Designing a minibinder against a DUF427 domain-containing protein

This site on the DUF427 domain-containing protein poses a mixed chemical problem. A nonpolar patch of isoleucine, proline and phenylalanine lies among exposed backbone groups, aromatic rings and charged side chains, so a binder has to cover the patch while finding partners for the polar groups it shields from water. All structures and binding outcomes described here are computed, not measured.

Target sequence: MTTPASHPKTTGTSGGHRVDVERGAQHVTVTIDGRVVAESTRPLLVHETGLPVRYYLPPEDVDLTLFEPTDTHTICPFKGEAAYWTYRGQAGEGAEPRPDVVWAYPQPIEKVSEIKDHLSFYDEVAKIDVAE

Starting binder, 77 residues: QENIDLKDIKRIFKELAKIVKRKKKKNPNDKKIKEVEKLIDKLEKKLNEGGSDESSLEEMIELLIEILQKAGIFHFR

The binder meets the target with its first and third helices and both terminal loops. Each trial mutates the parent sequence, meaning the best design up to that point, and is compared with it.

Trial 1, Arg77→Asn at the binder's C terminus, gives a predicted loss. Both residues lie against target Trp103 and Tyr122, and Asn adds backbone hydrogen bonds to target Lys79 and Tyr105. Nearby, binder His75 and Phe76 lose their packing with target Ile75 and Gly50, respectively. These mixed changes do not clearly explain the result.

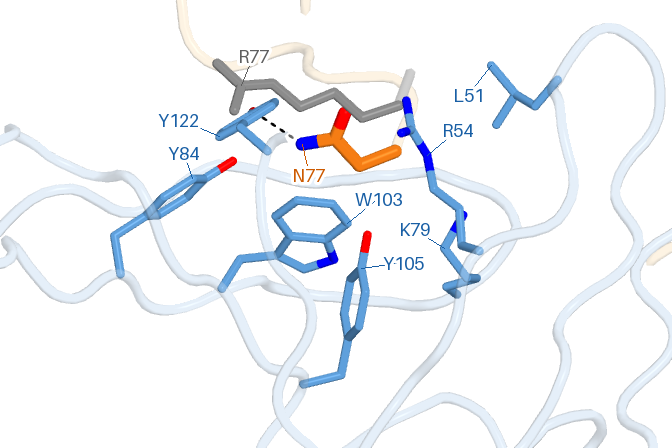
Binder Arg77→Asn, with the old side chain in gray, the new one in orange and target residues, including Trp103, Tyr105 and Tyr122, in blue. These views use one predicted model apiece and draw its polar contacts as dashes; the discussion ignores those that don't recur across predictions.

Trial 2 combines Glu15→Gln and Phe76→Tyr and is superior by the score. In helix 1, Glu15 sits close to the like charge of target Glu81, whereas neutral Gln hydrogen-bonds to the backbone of target Glu81 and Gln107. In the C-terminal loop, Tyr keeps the Phe contacts with target Pro8 and Leu51, reaches Ala5, Ser6, His7 and His17, and hydrogen-bonds to the Thr49 backbone. Either relief of repulsion or broader contact could be responsible. Both mutations enter the parent sequence.

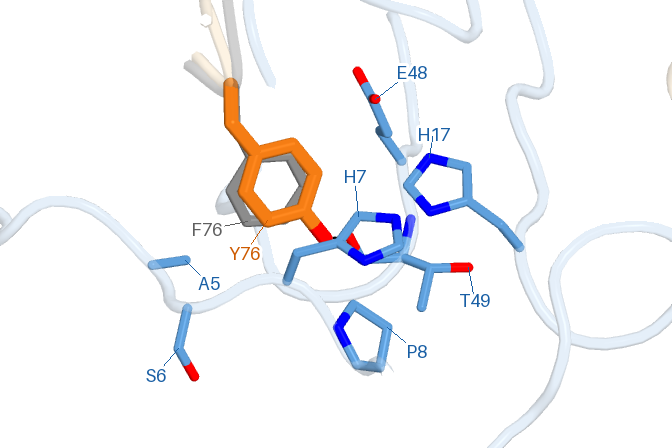
Binder Phe76→Tyr with target His7, Pro8, His17 and Thr49.

In trial 3, Glu54→His and Gln69→Glu, both in helix 3, are predicted to be damaging. Glu54 hydrogen-bonds to target Ser14, while His only grazes target Gly12. Binder position 69 has no stable contact with either side chain, so the missing hydrogen bond is the likelier cause, though the added charge may also matter.

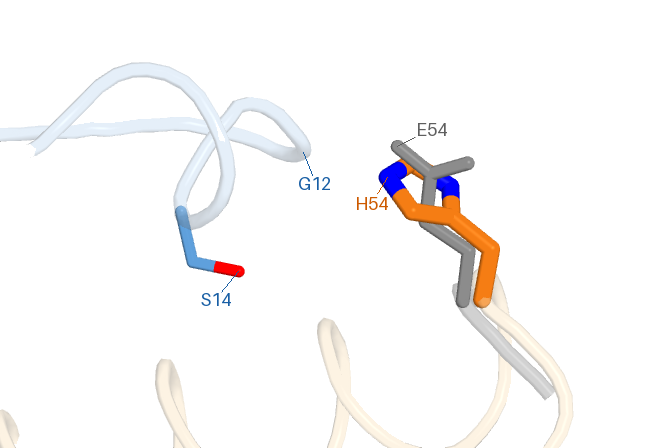
Binder Glu54→His with target Gly12 and Ser14.

Trial 4 introduces Gln1→Met, Asp8→Ser and Leu16→Trp, for a large predicted loss. The variant cannot be placed reliably on the target, so its contacts are unknown. In the parent sequence, Gln1 touches target Val19 and Asp20, Asp8 forms a salt bridge with target Lys111, and Leu16 just reaches target Ile75. Removing the charge pair or crowding helix 1 with an indole ring are possible causes.

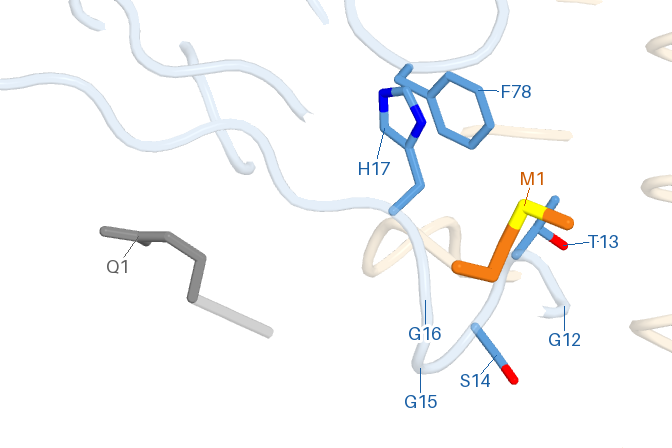
Binder Gln1→Met, with the variant overlaid on the parent's pose, near target Gly12 through His17 and Phe78.

Ile61→Leu and Tyr76→Lys, in trial 5, are predicted to be tolerated. Leu preserves the helix 3 contact with target Phe78 and adds target Ser14. Lys gives up the broad contacts and hydrogen bond of Tyr and merely brushes target Leu51, which suggests that the ring is dispensable here. The parent sequence stays unchanged, as it does after every tie or loss.

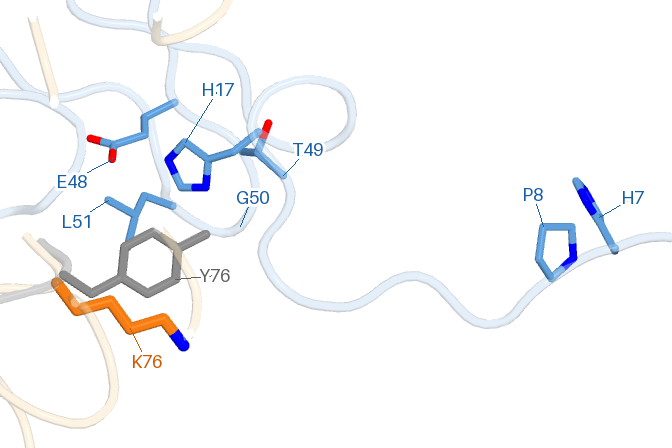
Binder Tyr76→Lys with target His7, Pro8, Thr49 and Leu51.

Trial 6 pairs Ile4→Met with Leu68→Val and is level by the score. In the N-terminal loop, Met keeps target Phe78 and exchanges target Ile109 for Pro77. In helix 3, the shorter Val still reaches target Ile75 and Pro77. The nonpolar patch appears to accept several hydrophobic shapes.

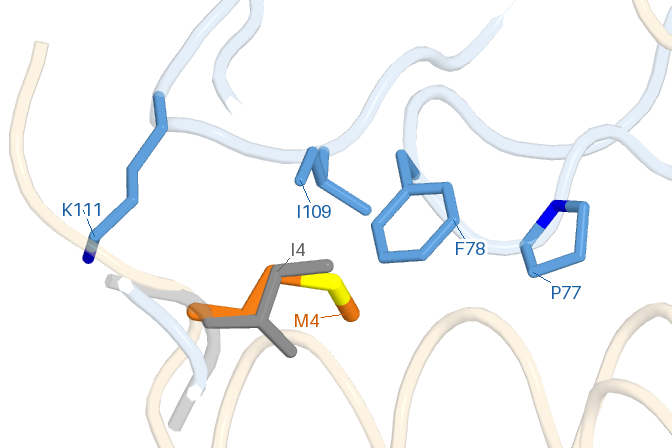
Binder Ile4→Met with target Pro77, Phe78, Ile109 and Lys111.

Trial 7 makes Asp5→Ser, Ile61→Thr and His75→Gln, and the result is far inferior by the score. The binder shifts, and both binder positions 5 and 8 lose their salt bridges to target Lys111. Thr61 meets target Ser14 instead of Phe78. Gln75 keeps the backbone pairing with target Ile75 and extends it to Cys76, but lacks the hydrogen bond to target Tyr84. The broken charge pairs are a plausible cause, although no mutation is isolated.

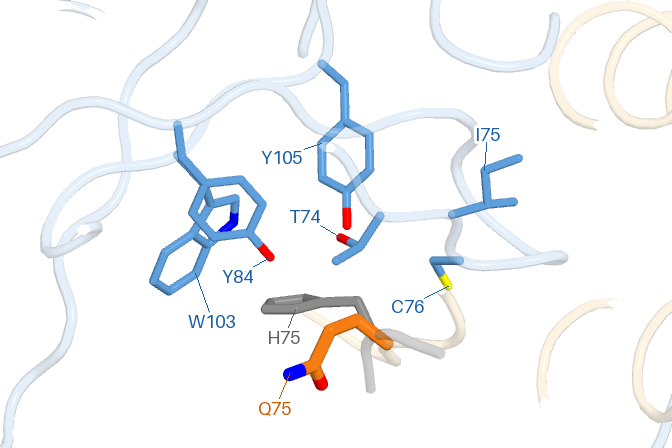
Binder His75→Gln with target Thr74, Ile75, Cys76 and Tyr84.

Trial 8, Arg11→His in helix 1, is predicted to be advantageous. His retains the hydrogen bond to the backbone of target Gln107 and the contact with target Ile109, but no longer packs against Gln107. Farther along the helix, binder Lys26 gains a salt bridge with target Asp71. A compact ring may suit this spot better than a long, flexible cation, though the local contacts say little about why. His11 joins the parent sequence.

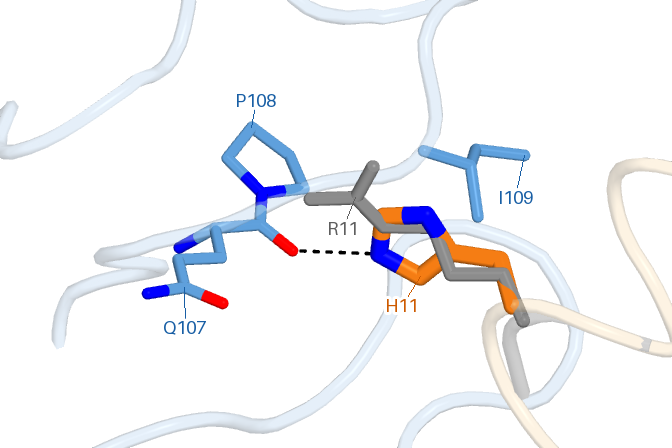
Binder Arg11→His with target Gln107, Pro108 and Ile109.

In trial 9, His75→Lys brings no appreciable predicted change. His lies against target Thr74, Ile75, Cys76, Trp103 and Tyr105 and hydrogen-bonds to Tyr105. Lys packs only against target Thr74, but its backbone pairs with Cys76 as well as Ile75. The extra backbone bonding may offset the lost ring contacts.

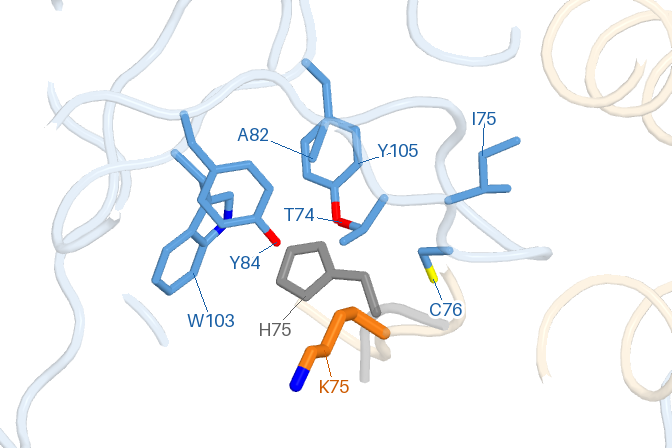
Binder His75→Lys with target Thr74, Ile75, Cys76, Trp103 and Tyr105.

His11→Trp and Arg77→Asp make up trial 10 and are predicted to be neutral. Trp reproduces the His contacts with target Gln107 and Ile109. Asp keeps target Trp103, leaves Tyr122, and gains a salt bridge with target Arg54 along with backbone hydrogen bonds. Binder Tyr76 meanwhile loses its bond to target Thr49. New polar contacts need not yield a net benefit, since they replace bonds to water.

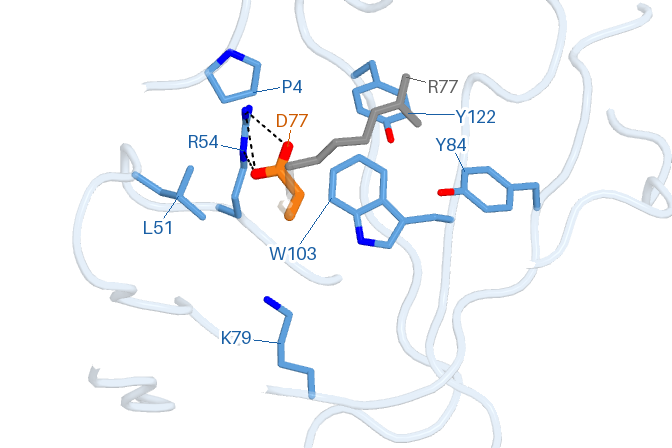
Binder Arg77→Asp with target Arg54, Lys79, Trp103 and Tyr122.

Trial 11, with His11→Phe and Leu68→Ala, is about equal to the parent sequence by the score. Phe rests against target Gln107 and Ile109 without the hydrogen bond that His makes, hinting that a ring can suffice. Ala loses most of the Leu contact with target Ile75 and Pro77, while binder Ile12 picks up target Ile75, perhaps in compensation.

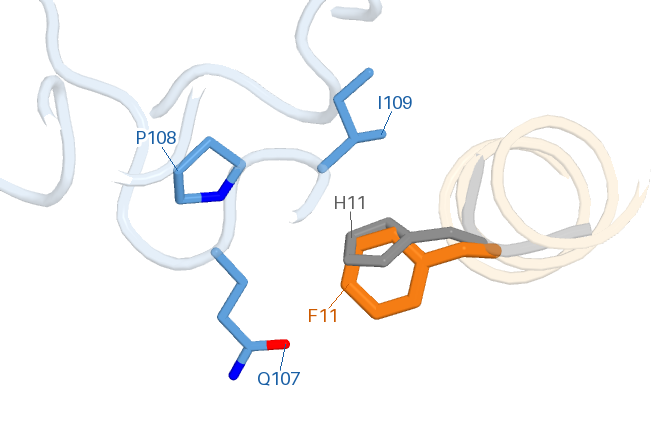
Binder His11→Phe with target Gln107, Pro108 and Ile109.

In trial 12, Arg22→Lys and Phe74→Tyr are predicted to be tolerated. Lys does not maintain the helix 1 salt bridge from Arg22 to target Glu81, so that pair seems to contribute little. In the C-terminal loop, Tyr covers target Pro77 just as Phe does.

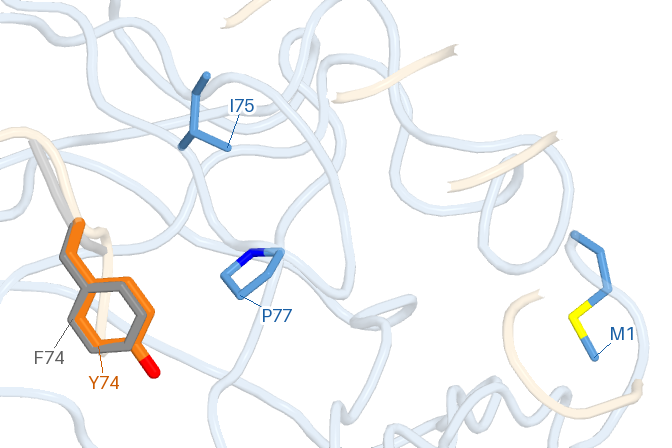
Binder Phe74→Tyr with target Met1, Ile75 and Pro77.

Trial 13 combines His11→Arg with Glu54→Ser and gives a predicted loss. Arg hydrogen-bonds to the backbone of target Gln107 and Pro108 but lacks the His contact with target Ile109. Ser loses the faint contact that Glu54 has here with target Gly12 and Thr13. The result agrees with trial 8 in favoring His over Arg, although Ser54 may contribute.

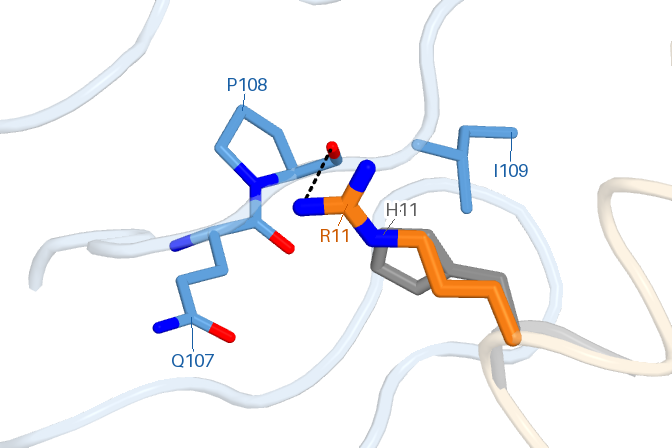
Binder His11→Arg with target Gln107, Pro108 and Ile109.

With Ile12→Val and Ile61→Val, trial 14 leaves the prediction essentially unchanged. Each side chain loses one carbon. Val12, in helix 1, stays on target Pro77 but no longer reaches Ile109, and Val61 keeps target Phe78. Slightly smaller residues apparently cover the patch well enough.

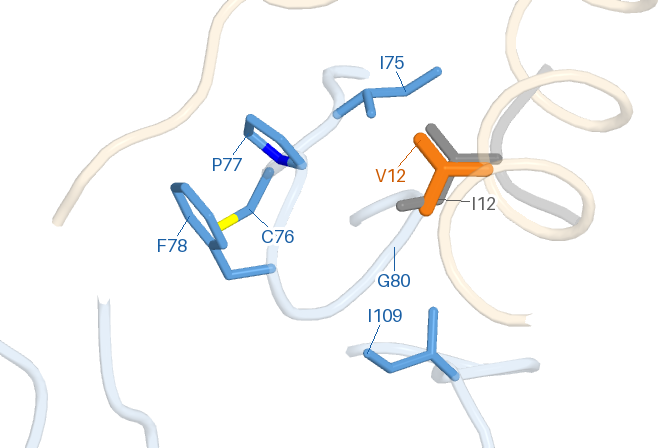
Binder Ile12→Val with target Ile75, Pro77, Phe78 and Ile109.

Trial 15 brings together Ile12→Val, His75→Lys and Arg77→Asn, for a predicted gain. Val12 again keeps target Pro77 and releases Ile109. Lys75 trades the His contacts with target Trp103 and Tyr105 for packing and a hydrogen bond with Tyr122, and its backbone pairs with target Ile75 and Cys76. Asn77 stays against target Trp103 and adds hydrogen bonds to target Tyr84, Tyr122 and, through its backbone, Arg54. Binder Ile4 also gains a backbone pairing with target Gly12.

Each of these mutations appears earlier in a level or inferior variant, so context seems to matter. Lys75 and Asn77 may settle the binder's tail together, but that pair is not tested alone. All three are carried forward.

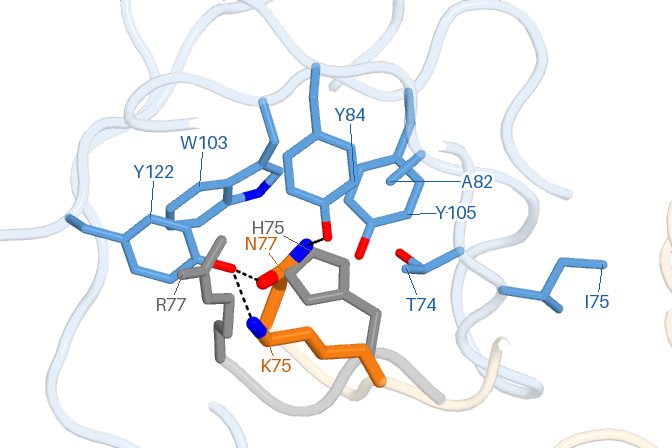
Binder His75→Lys and Arg77→Asn with target Thr74, Tyr84, Trp103 and Tyr122.

In trial 16, the variant with Asp8→Ile, Glu58→Ile and Ile61→Leu is inferior by the score. Ile8 still touches target Ile109 but cannot form the salt bridge to Lys111, and Ile58 in helix 3 forfeits a hydrogen bond to target Ser14. Leu61 makes firmer contact with target Phe78 and belongs to a tolerated pair in trial 5, so the lost polar interactions are the more probable explanation.

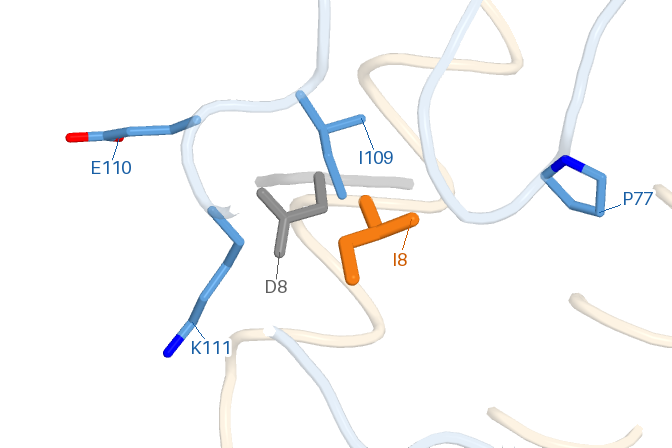
Binder Asp8→Ile with target Pro77, Ile109, Glu110 and Lys111.

Leu16→Tyr and Glu54→Asp, in trial 17, are predicted to be damaging. Tyr, like Leu, hardly reaches target Ile75. Asp keeps the charge of Glu but loses its packing and hydrogen bond with target Ser14, perhaps because it is one methylene shorter. Binder Lys75 also loses its backbone bond to target Cys76. Either mutation could be responsible.

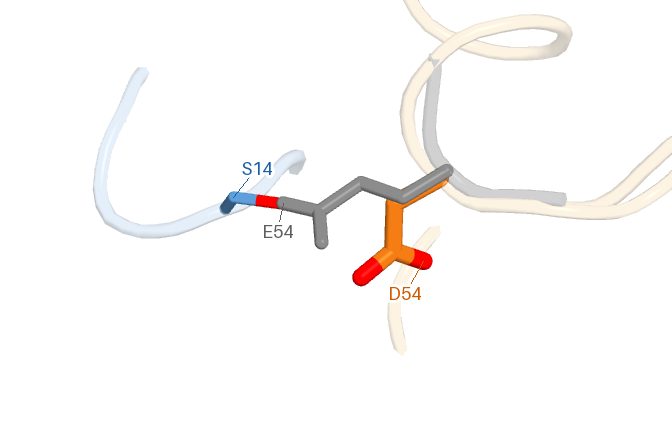
Binder Glu54→Asp with target Ser14.

Trial 18 pairs Leu68→Trp with Lys75→Val and gives a large predicted loss. Trp stays on target Pro77, adds Cys76, and hydrogen-bonds to the Ile75 backbone in place of packing against that residue. Val75 only skims target Thr72, having lost the backbone pairing with target Ile75 and Cys76 and the bond to Tyr122. The bulky indole may displace the binder's tail, or Val may fit poorly there.

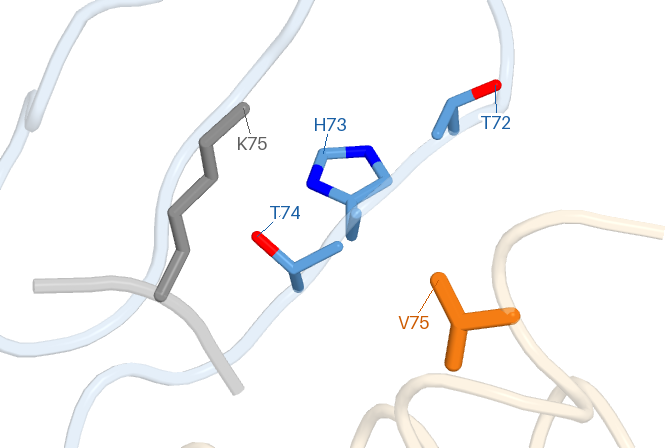
Binder Lys75→Val, with the parent binder overlaid on the new pose, beside target Thr72, His73 and Thr74.

The best design overall comes from trial 15 and is far superior to the starting binder by the score, with a confidently predicted interface. It carries Arg11→His, Ile12→Val, Glu15→Gln, His75→Lys, Phe76→Tyr and Arg77→Asn.

Final sequence: QENIDLKDIKHVFKQLAKIVKRKKKKNPNDKKIKEVEKLIDKLEKKLNEGGSDESSLEEMIELLIEILQKAGIFKYN

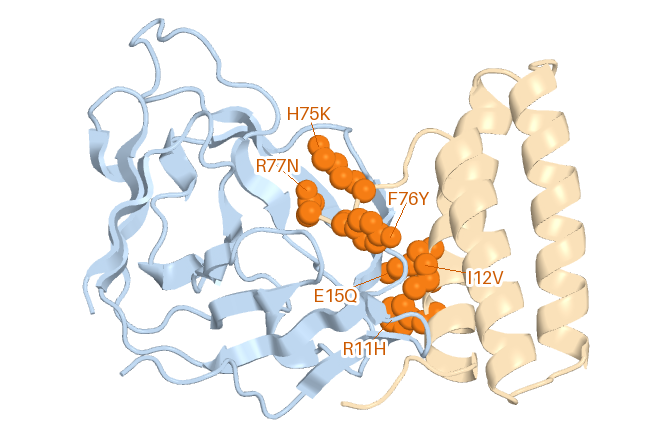
The whole final complex, with the target in pale blue, the binder in pale orange and side chains that differ from the start as orange spheres.

The predictions favor a binder that covers target Ile75, Pro77 and Phe78 with nonpolar side chains, here from binder positions 4, 12, 19, 64, 65, 68, 73 and 74. Modest changes of shape and smaller residues are tolerated where tried. Beside this patch, the backbone of binder positions 73 and 75 pairs with the target strand at Ile75 and Cys76. The favored tail has Lys75 and Asn77 together, hydrogen-bonding to the target's tyrosines, and Tyr at the more permissive position 76.

Around the rim, the predictions favor binder Asp5 and Asp8 facing target Lys111, His or another aromatic ring at binder position 11 against target Ile109, neutral Gln15 beside target Glu81, and Glu54 and Glu58 within reach of target Ser14. They argue against Arg at binder position 11 and against introducing Asn77 alone. Removing the acids near target Lys111, replacing binder Glu54, placing large aromatics at binder positions 16 or 68, and putting Val at binder position 75 all accompany predicted losses and are best avoided, though that evidence comes from combined mutations.